Editing a minibinder against an Activator of Hsp90 ATPase homologue

The target was the Activator of Hsp90 ATPase homologue 1/2-like C-terminal domain-containing protein.

Target sequence: MEKSRFEVTINASPEKVWAVLWGDDTYPQWTAAFSPDSRAETDWKKGSKVLFLDASNQGMVSRIAENIPYKFLSIEHLGELRNGIEDTESERVKAWAGAHENYTLKEIDGQTLLVIDMDINDEFAAMFNEIWPKALVKVKEIAEG

Starting minibinder sequence: MRRRRLSRAERRRREREEHAAFMRRMHARARRRFGEEWDEAVREIAGERGLEDISTRWLLLLAQALLRRR

Predicted starting complex, target first:
Amino acid sequence: MEKSRFEVTINASPEKVWAVLWGDDTYPQWTAAFSPDSRAETDWKKGSKVLFLDASNQGMVSRIAENIPYKFLSIEHLGELRNGIEDTESERVKAWAGAHENYTLKEIDGQTLLVIDMDINDEFAAMFNEIWPKALVKVKEIAEG
Amino acid sequence: MRRRRLSRAERRRREREEHAAFMRRMHARARRRFGEEWDEAVREIAGERGLEDISTRWLLLLAQALLRRR
């Protein structure tokens, strides 16, 4: 498994970009490319669980590995939530558990550089390469608008 | 005269259509690669839901898991 990197430069402050990424009203807007009507359930504290859920309450069980407000958020994916049951132990889940999804914000010349780093298998990386730019364009549109 | 902007509702419909189209392409690619094993795994995740309601991120992680089994 290798890391993939996605970037966008946004004409808005890191505080604004952060609010767009993780705000209850804006999160489903930019993540719609991944899943319609998605949400995150968490207190966002380092070490806490986060559930990334679709409209049917199915999704991923993850952990906030690090949270440095307006600068860095690290998410460690741990397993699946399916029909009210968390699965962090099955062989299917163990094949990808521990994969990180990291968000880095840097203020450069009055703008924000948003960097996404993910652990992705090469065979399907092309599909992530299609989806992430669409999501990041949406983050940019919301933050600048 | 400026072009009319899409309403919030029109934008959401377009996003759902684009997501559904992408999911169909992804599903077709994964089915060609993994055959019935993919169909079974998706059925376990999706149950009776439509494919367009499942997260692309989740399904791509499933595909990565199947690759590791091979």

Every structure and outcome here was computed, and none was confirmed by experiment.

The first trial combined F22->L and R49->H. In the binder's first helix, F22 had rested against target M127, E130 and I131, while loop residue R49 had formed a salt bridge with target D54 and touched S56 and Q58. In the prediction, the double mutant looked like a wash and was set aside. L22 lost target M127 and H49 kept only Q58, but new contacts from the binder's third helix may have compensated.

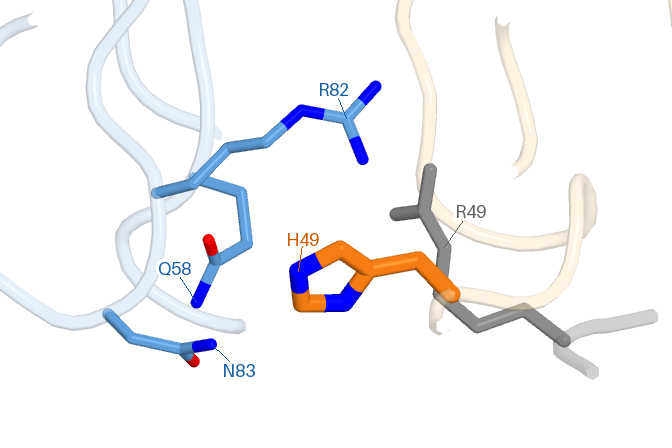
R49->H near target Q58, R82 and N83, with the old binder laid onto the new pose, the old side chain gray, the new one orange and target residues blue. The close-ups each come from a single predicted structure, whose polar contacts are dashed; the text goes by what most predictions agree on, which may be fewer bonds.

Next came W58->L in the third helix, where the tryptophan had leaned on target E80 and hydrogen bonded to it. Relative to the starting design, the edit seemed to leave predicted complex formation unaffected, and it was not kept. Leucine settled against target M60 instead, perhaps trading a polar contact for a comparable hydrophobic one.

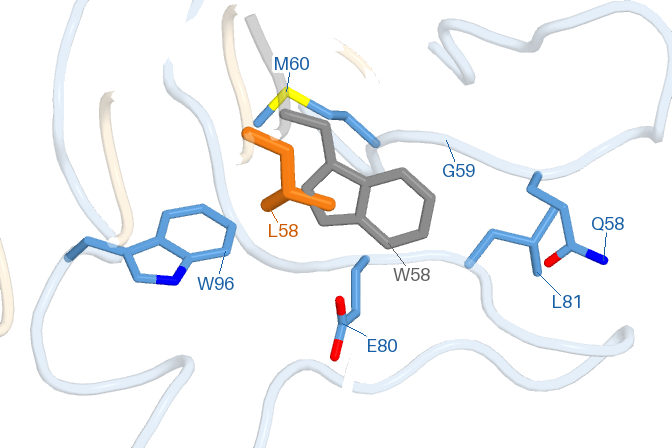
W58->L with target Q58, M60, E80 and W96.

The third trial paired Q64->M with R68->A. Binder Q64 had touched target I120 and N121, and R68 had touched target A95, with hydrogen bonds to the backbones of N121 and A95 respectively. With both edits installed, the design was predicted to be an equivalent binder, so neither was retained. M64 reached target M1 and A68 only grazed A95, suggesting that the hydrogen bonds were dispensable or their loss was offset.

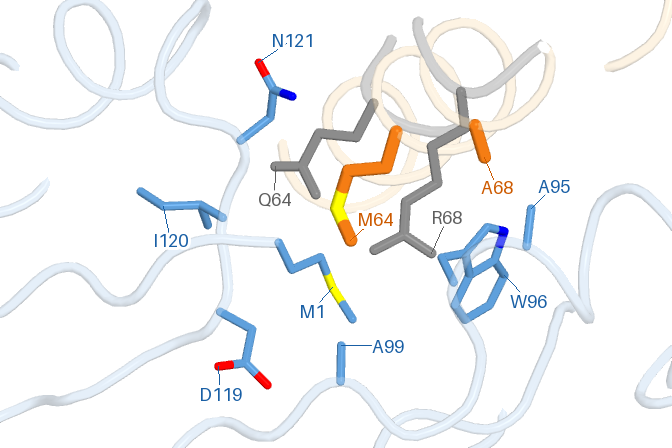
Q64->M and R68->A with target M1, A95, I120 and N121.

L61->Y replaced a third-helix leucine that had lain against target M60 and W96. Its computed effect on binding was favorable, and this became the best design so far. Tyrosine kept those partners and also reached target H77, A99 and I120. The larger ring probably filled a mostly hydrophobic hollow that leucine had only partly occupied.

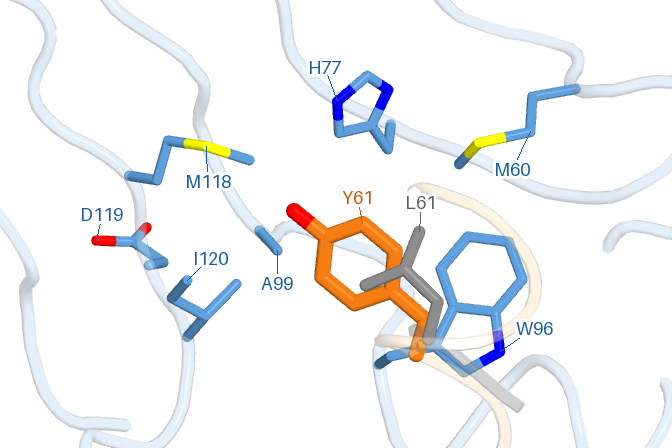
L61->Y among target M60, H77, W96, A99 and I120.

With Y61 carried forward, R16->L altered a first-helix residue that had touched target P36. The modelled mutant looked no better or worse and was dropped. Leucine met the same proline, so that contact apparently needed only a stretch of hydrocarbon, which either side chain could supply.

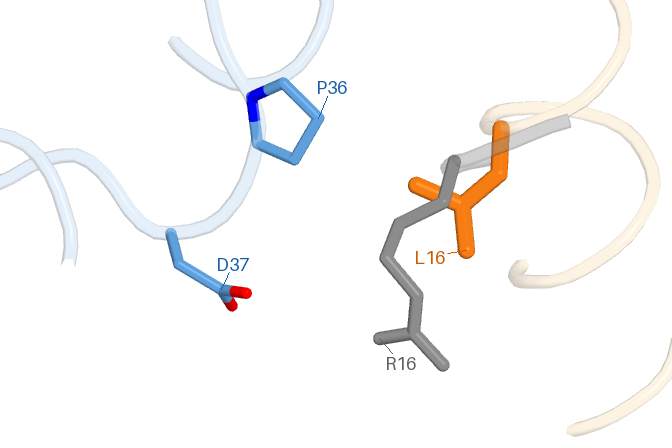
R16->L beside target P36 and D37.

The next trial made R57->K and L67->E in the third helix. Binder R57 had formed a salt bridge with target E101, and L67 had contacted target N121 and F124. Relative to the best design so far, the pair was predicted to favor complex formation, and both edits were kept. K57 preserved the salt bridge while nestling against target F34, F128 and W132, whereas E67 had no lasting partner. The slimmer lysine may have fitted better among those aromatic rings, although the trial could not separate the two edits.

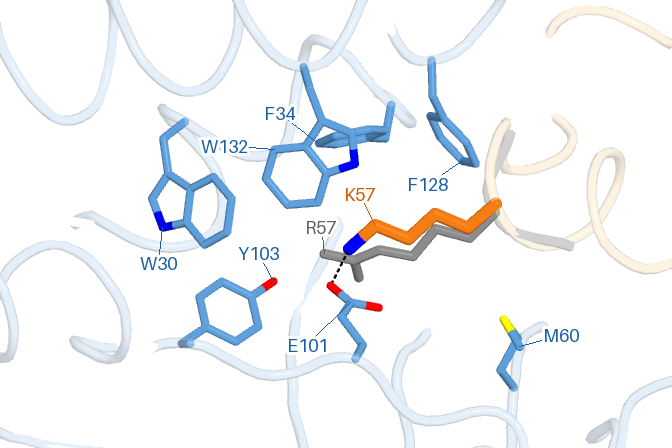
R57->K with target F34, E101, F128 and W132.

K57->R was then tried together with R68->E, changing the lysine beside target E101 and the arginine bonded to the backbone of target A95. With these installed, the design was expected to be an inferior binder and was discarded. R57 kept the salt bridge and hydrogen bonded to target Y27 but lost the lysine's aromatic neighbors, while E68 scarcely reached A95. Either loss could have contributed.

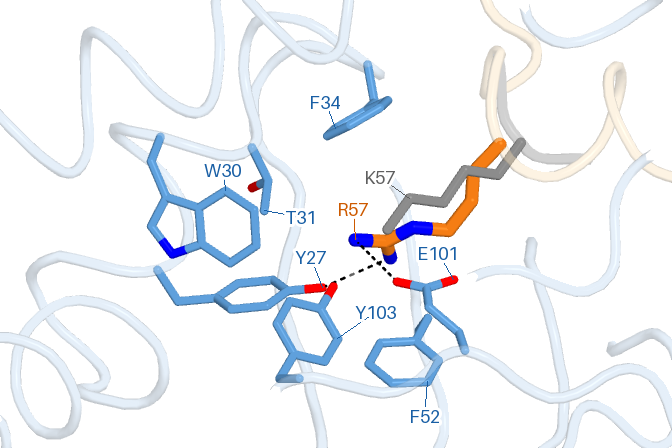
K57->R with target Y27, F34 and E101.

R25->H and I45->A came next. In the first helix, R25 had made a salt bridge with target E130, and in the second, I45 had rested on target R82. The predicted effect on binding was strongly detrimental, and both edits were rejected. H25 held no consistent contact, A45 only brushed R82, and binder F22 and R29 lost their contacts with target M127 and F124 respectively. Removing support from two helices at once may explain the size of the drop, but each edit's share remained unknown.

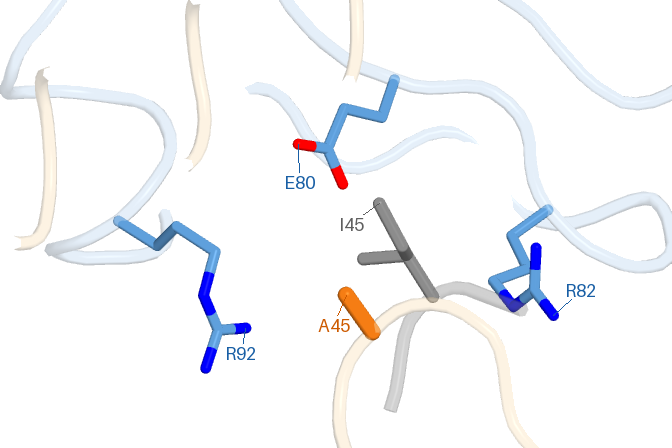
I45->A near target E80, R82 and R92.

W58->Y revisited the binder's tryptophan, which by now spread across target Q58, G59, M60, E80 and R82 and hydrogen bonded to E80. In the prediction this mutant looked like a step backward, so tryptophan stayed. Tyrosine retained the hydrogen bond and M60 and gained target W96, but gave up Q58, G59 and R82. Broad coverage seemed to matter here, and leucine may have been tolerated earlier because the tryptophan had then been less engaged.

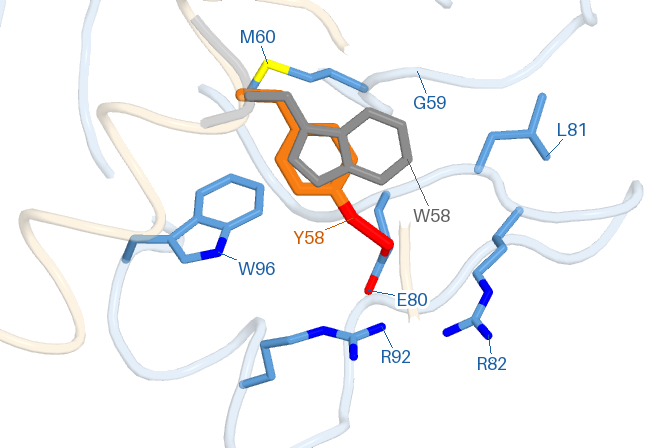
W58->Y with target M60, E80, R82 and W96.

R3->Y changed a residue in the binder's N-terminal loop that had no persistent contact with the target. Compared with the best design so far, it left modelled complex formation essentially unchanged and was not adopted. Tyrosine found no partner either, presumably because the position lay too far from the interface.

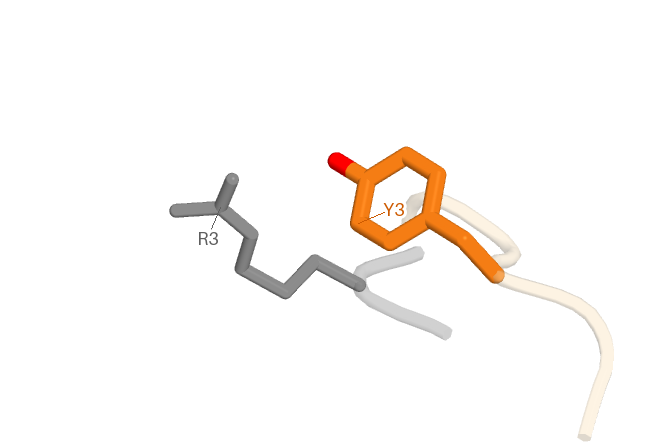
R3->Y with the old binder laid onto the new pose and no target residue close enough to draw.

E44->Y and I45->E changed neighbors in the second helix. Binder E44 had made a backbone hydrogen bond with target R82 and a salt bridge with R92, while I45 had lain against R82. The resulting design was predicted to be a poorer binder and was not kept. Y44 touched R82 but could not replace the salt bridge, and E45 sat close to the like charge of target E80. Lost attraction and added repulsion were both plausible causes.

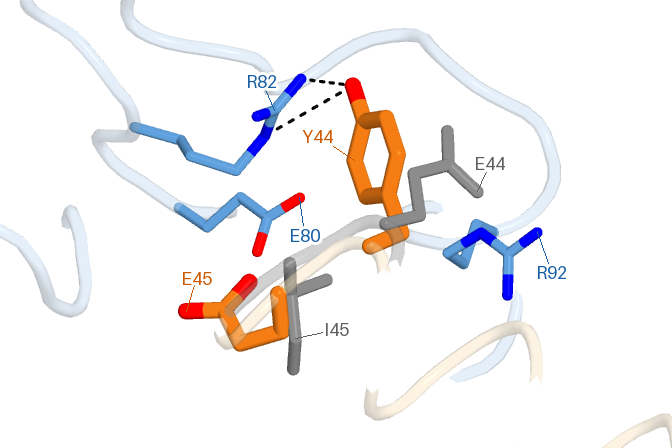
E44->Y and I45->E with target E80, R82 and R92.

A63->L enlarged a third-helix alanine that had sat against target F124. The computed effect on binding was detrimental, so alanine remained. Leucine touched target F124 and M127, but binder R29 lost its contact with F124, and binder E67 came near the similarly charged target E123. The extra bulk may have disturbed an already close fit.

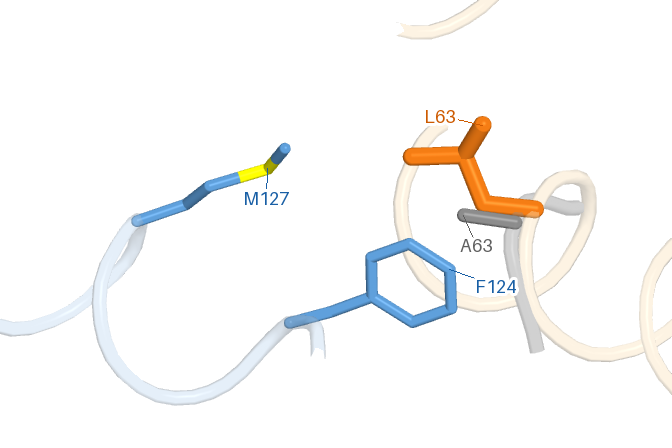
A63->L beside target F124 and M127.

R68->A was next tested alone, removing the binder side chain that had touched target A95 and hydrogen bonded to its backbone. The prediction looked like a wash, and the edit was left out. Alanine made no stable contact, which suggested that this interaction near the binder's end contributed little.

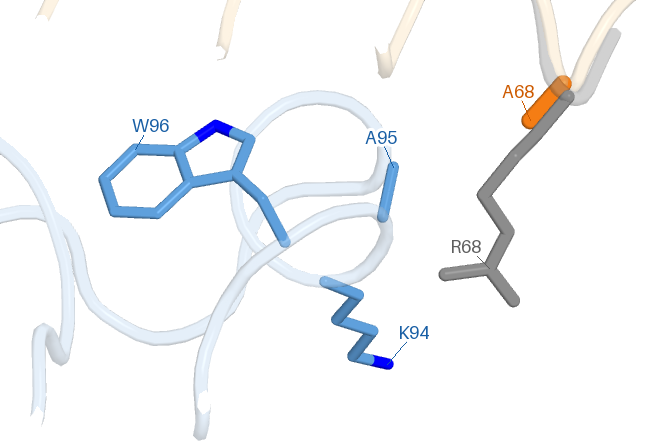
R68->A near target K94, A95 and W96.

E44->D shortened the binder's acidic residue that had engaged target R82 and R92. Relative to the best design so far, predicted complex formation seemed unaffected, and glutamate stayed. Aspartate preserved both the backbone hydrogen bond and the salt bridge, so side-chain length appeared flexible as long as those survived.

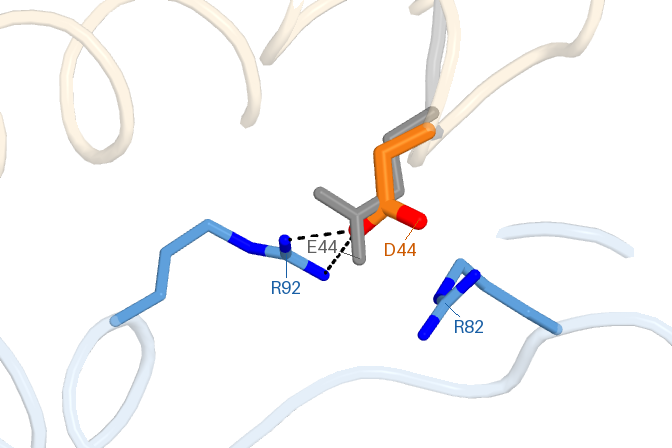
E44->D with target R82 and R92.

Another trial joined F34->Y in the first helix with Q64->M in the third. Binder F34 had contacted target F124, and binder Q64 had contacted target N121. With both installed, the design was predicted to be a superior binder and became the best design so far. Y34 only skimmed target N121 and E123, while M64 lay among target M1, W96, I120 and N121, and binder M26 and W38 picked up F124. Methionine was more enclosed than in its earlier, neutral pairing with R68->A, which may have helped, but neither edit could be credited alone.

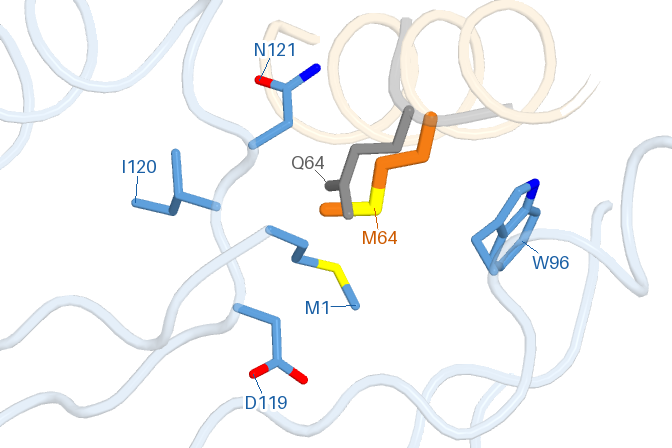
Q64->M among target M1, W96, I120 and N121.

T56->A trimmed a third-helix residue that had touched target F34 and shared a backbone-to-backbone hydrogen bond with it. The modelled effect on binding was favorable, and the edit was carried forward. Alanine kept both interactions, so the local contacts did not explain the gain. Its stronger preference for helices was one possible reason.

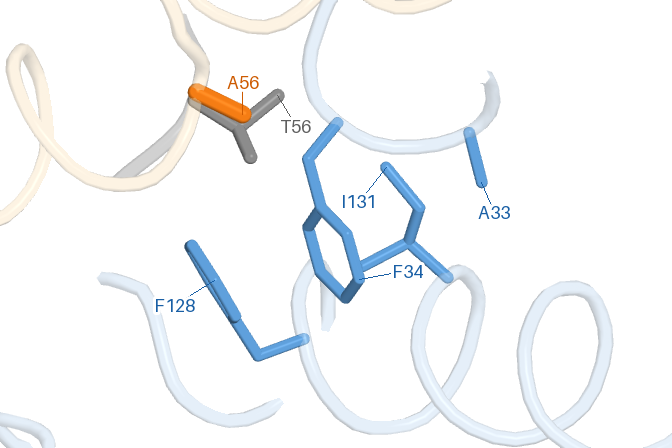
T56->A with target A33, F34, F128 and I131.

On this background A63->L was tried again, the alanine still resting against target F124. In the prediction, the mutant looked like a large step backward and was rejected. Leucine kept F124, but binder M26 lost it, binder H19 lost target F34, and the salt bridge from binder E15 to target K138 disappeared. Binder E67 again approached target E123. Bulk at this position probably unsettled the way the first helix met the target.

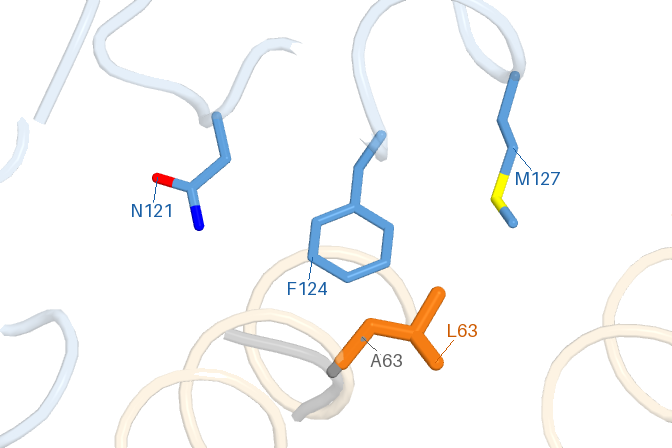
A63->L with target N121, F124 and M127.

The best design overall carried F34->Y, T56->A, R57->K, L61->Y, Q64->M and L67->E. It was predicted to bind far better than the starting design, and its interface was modelled with confidence.

Final sequence: MRRRRLSRAERRRREREEHAAFMRRMHARARRRYGEEWDEAVREIAGERGLEDISAKWLLYLAMALERRR

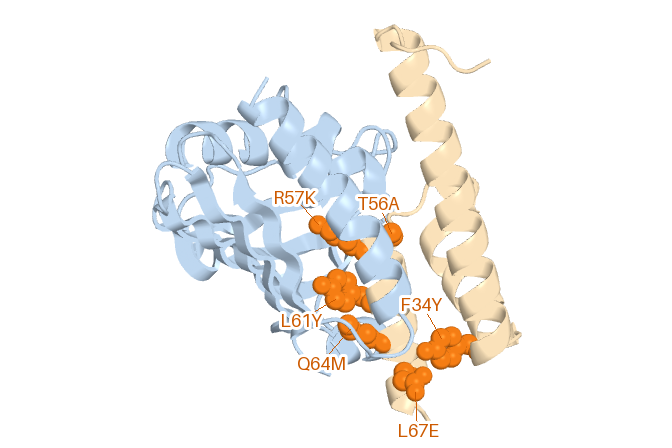
The whole final complex, with the target pale blue, the binder pale orange and the side chains that differ from the start as orange spheres.

The predictions favored a binder whose third helix carried the center of the interface, with tryptophan at 58 spanning target M60, E80 and R82, and tyrosine at 61 reaching target H77, W96 and A99. They also favored designs with lysine at 57, between target E101 and nearby aromatic rings, and methionine at 64 beside target W96 and I120, although each arrived with a second edit. Alanine was preferred at 56, against target F34, and at 63, against target F124.

Around that center, the favored designs kept complementary charges, with binder E15 facing target K138, R25 facing E130 and an acidic residue at 44 facing R92, along with a hydrophobic residue at 45 on target R82. Binder positions 3, 16 and 68 tolerated the single edits tried there. The predictions argued against bulk at 63 and a smaller ring at 58. Less certainly, because those edits came in pairs, they also disfavored giving up the salt bridges at 25 and 44, shrinking residue 45, or making it acidic beside target E80.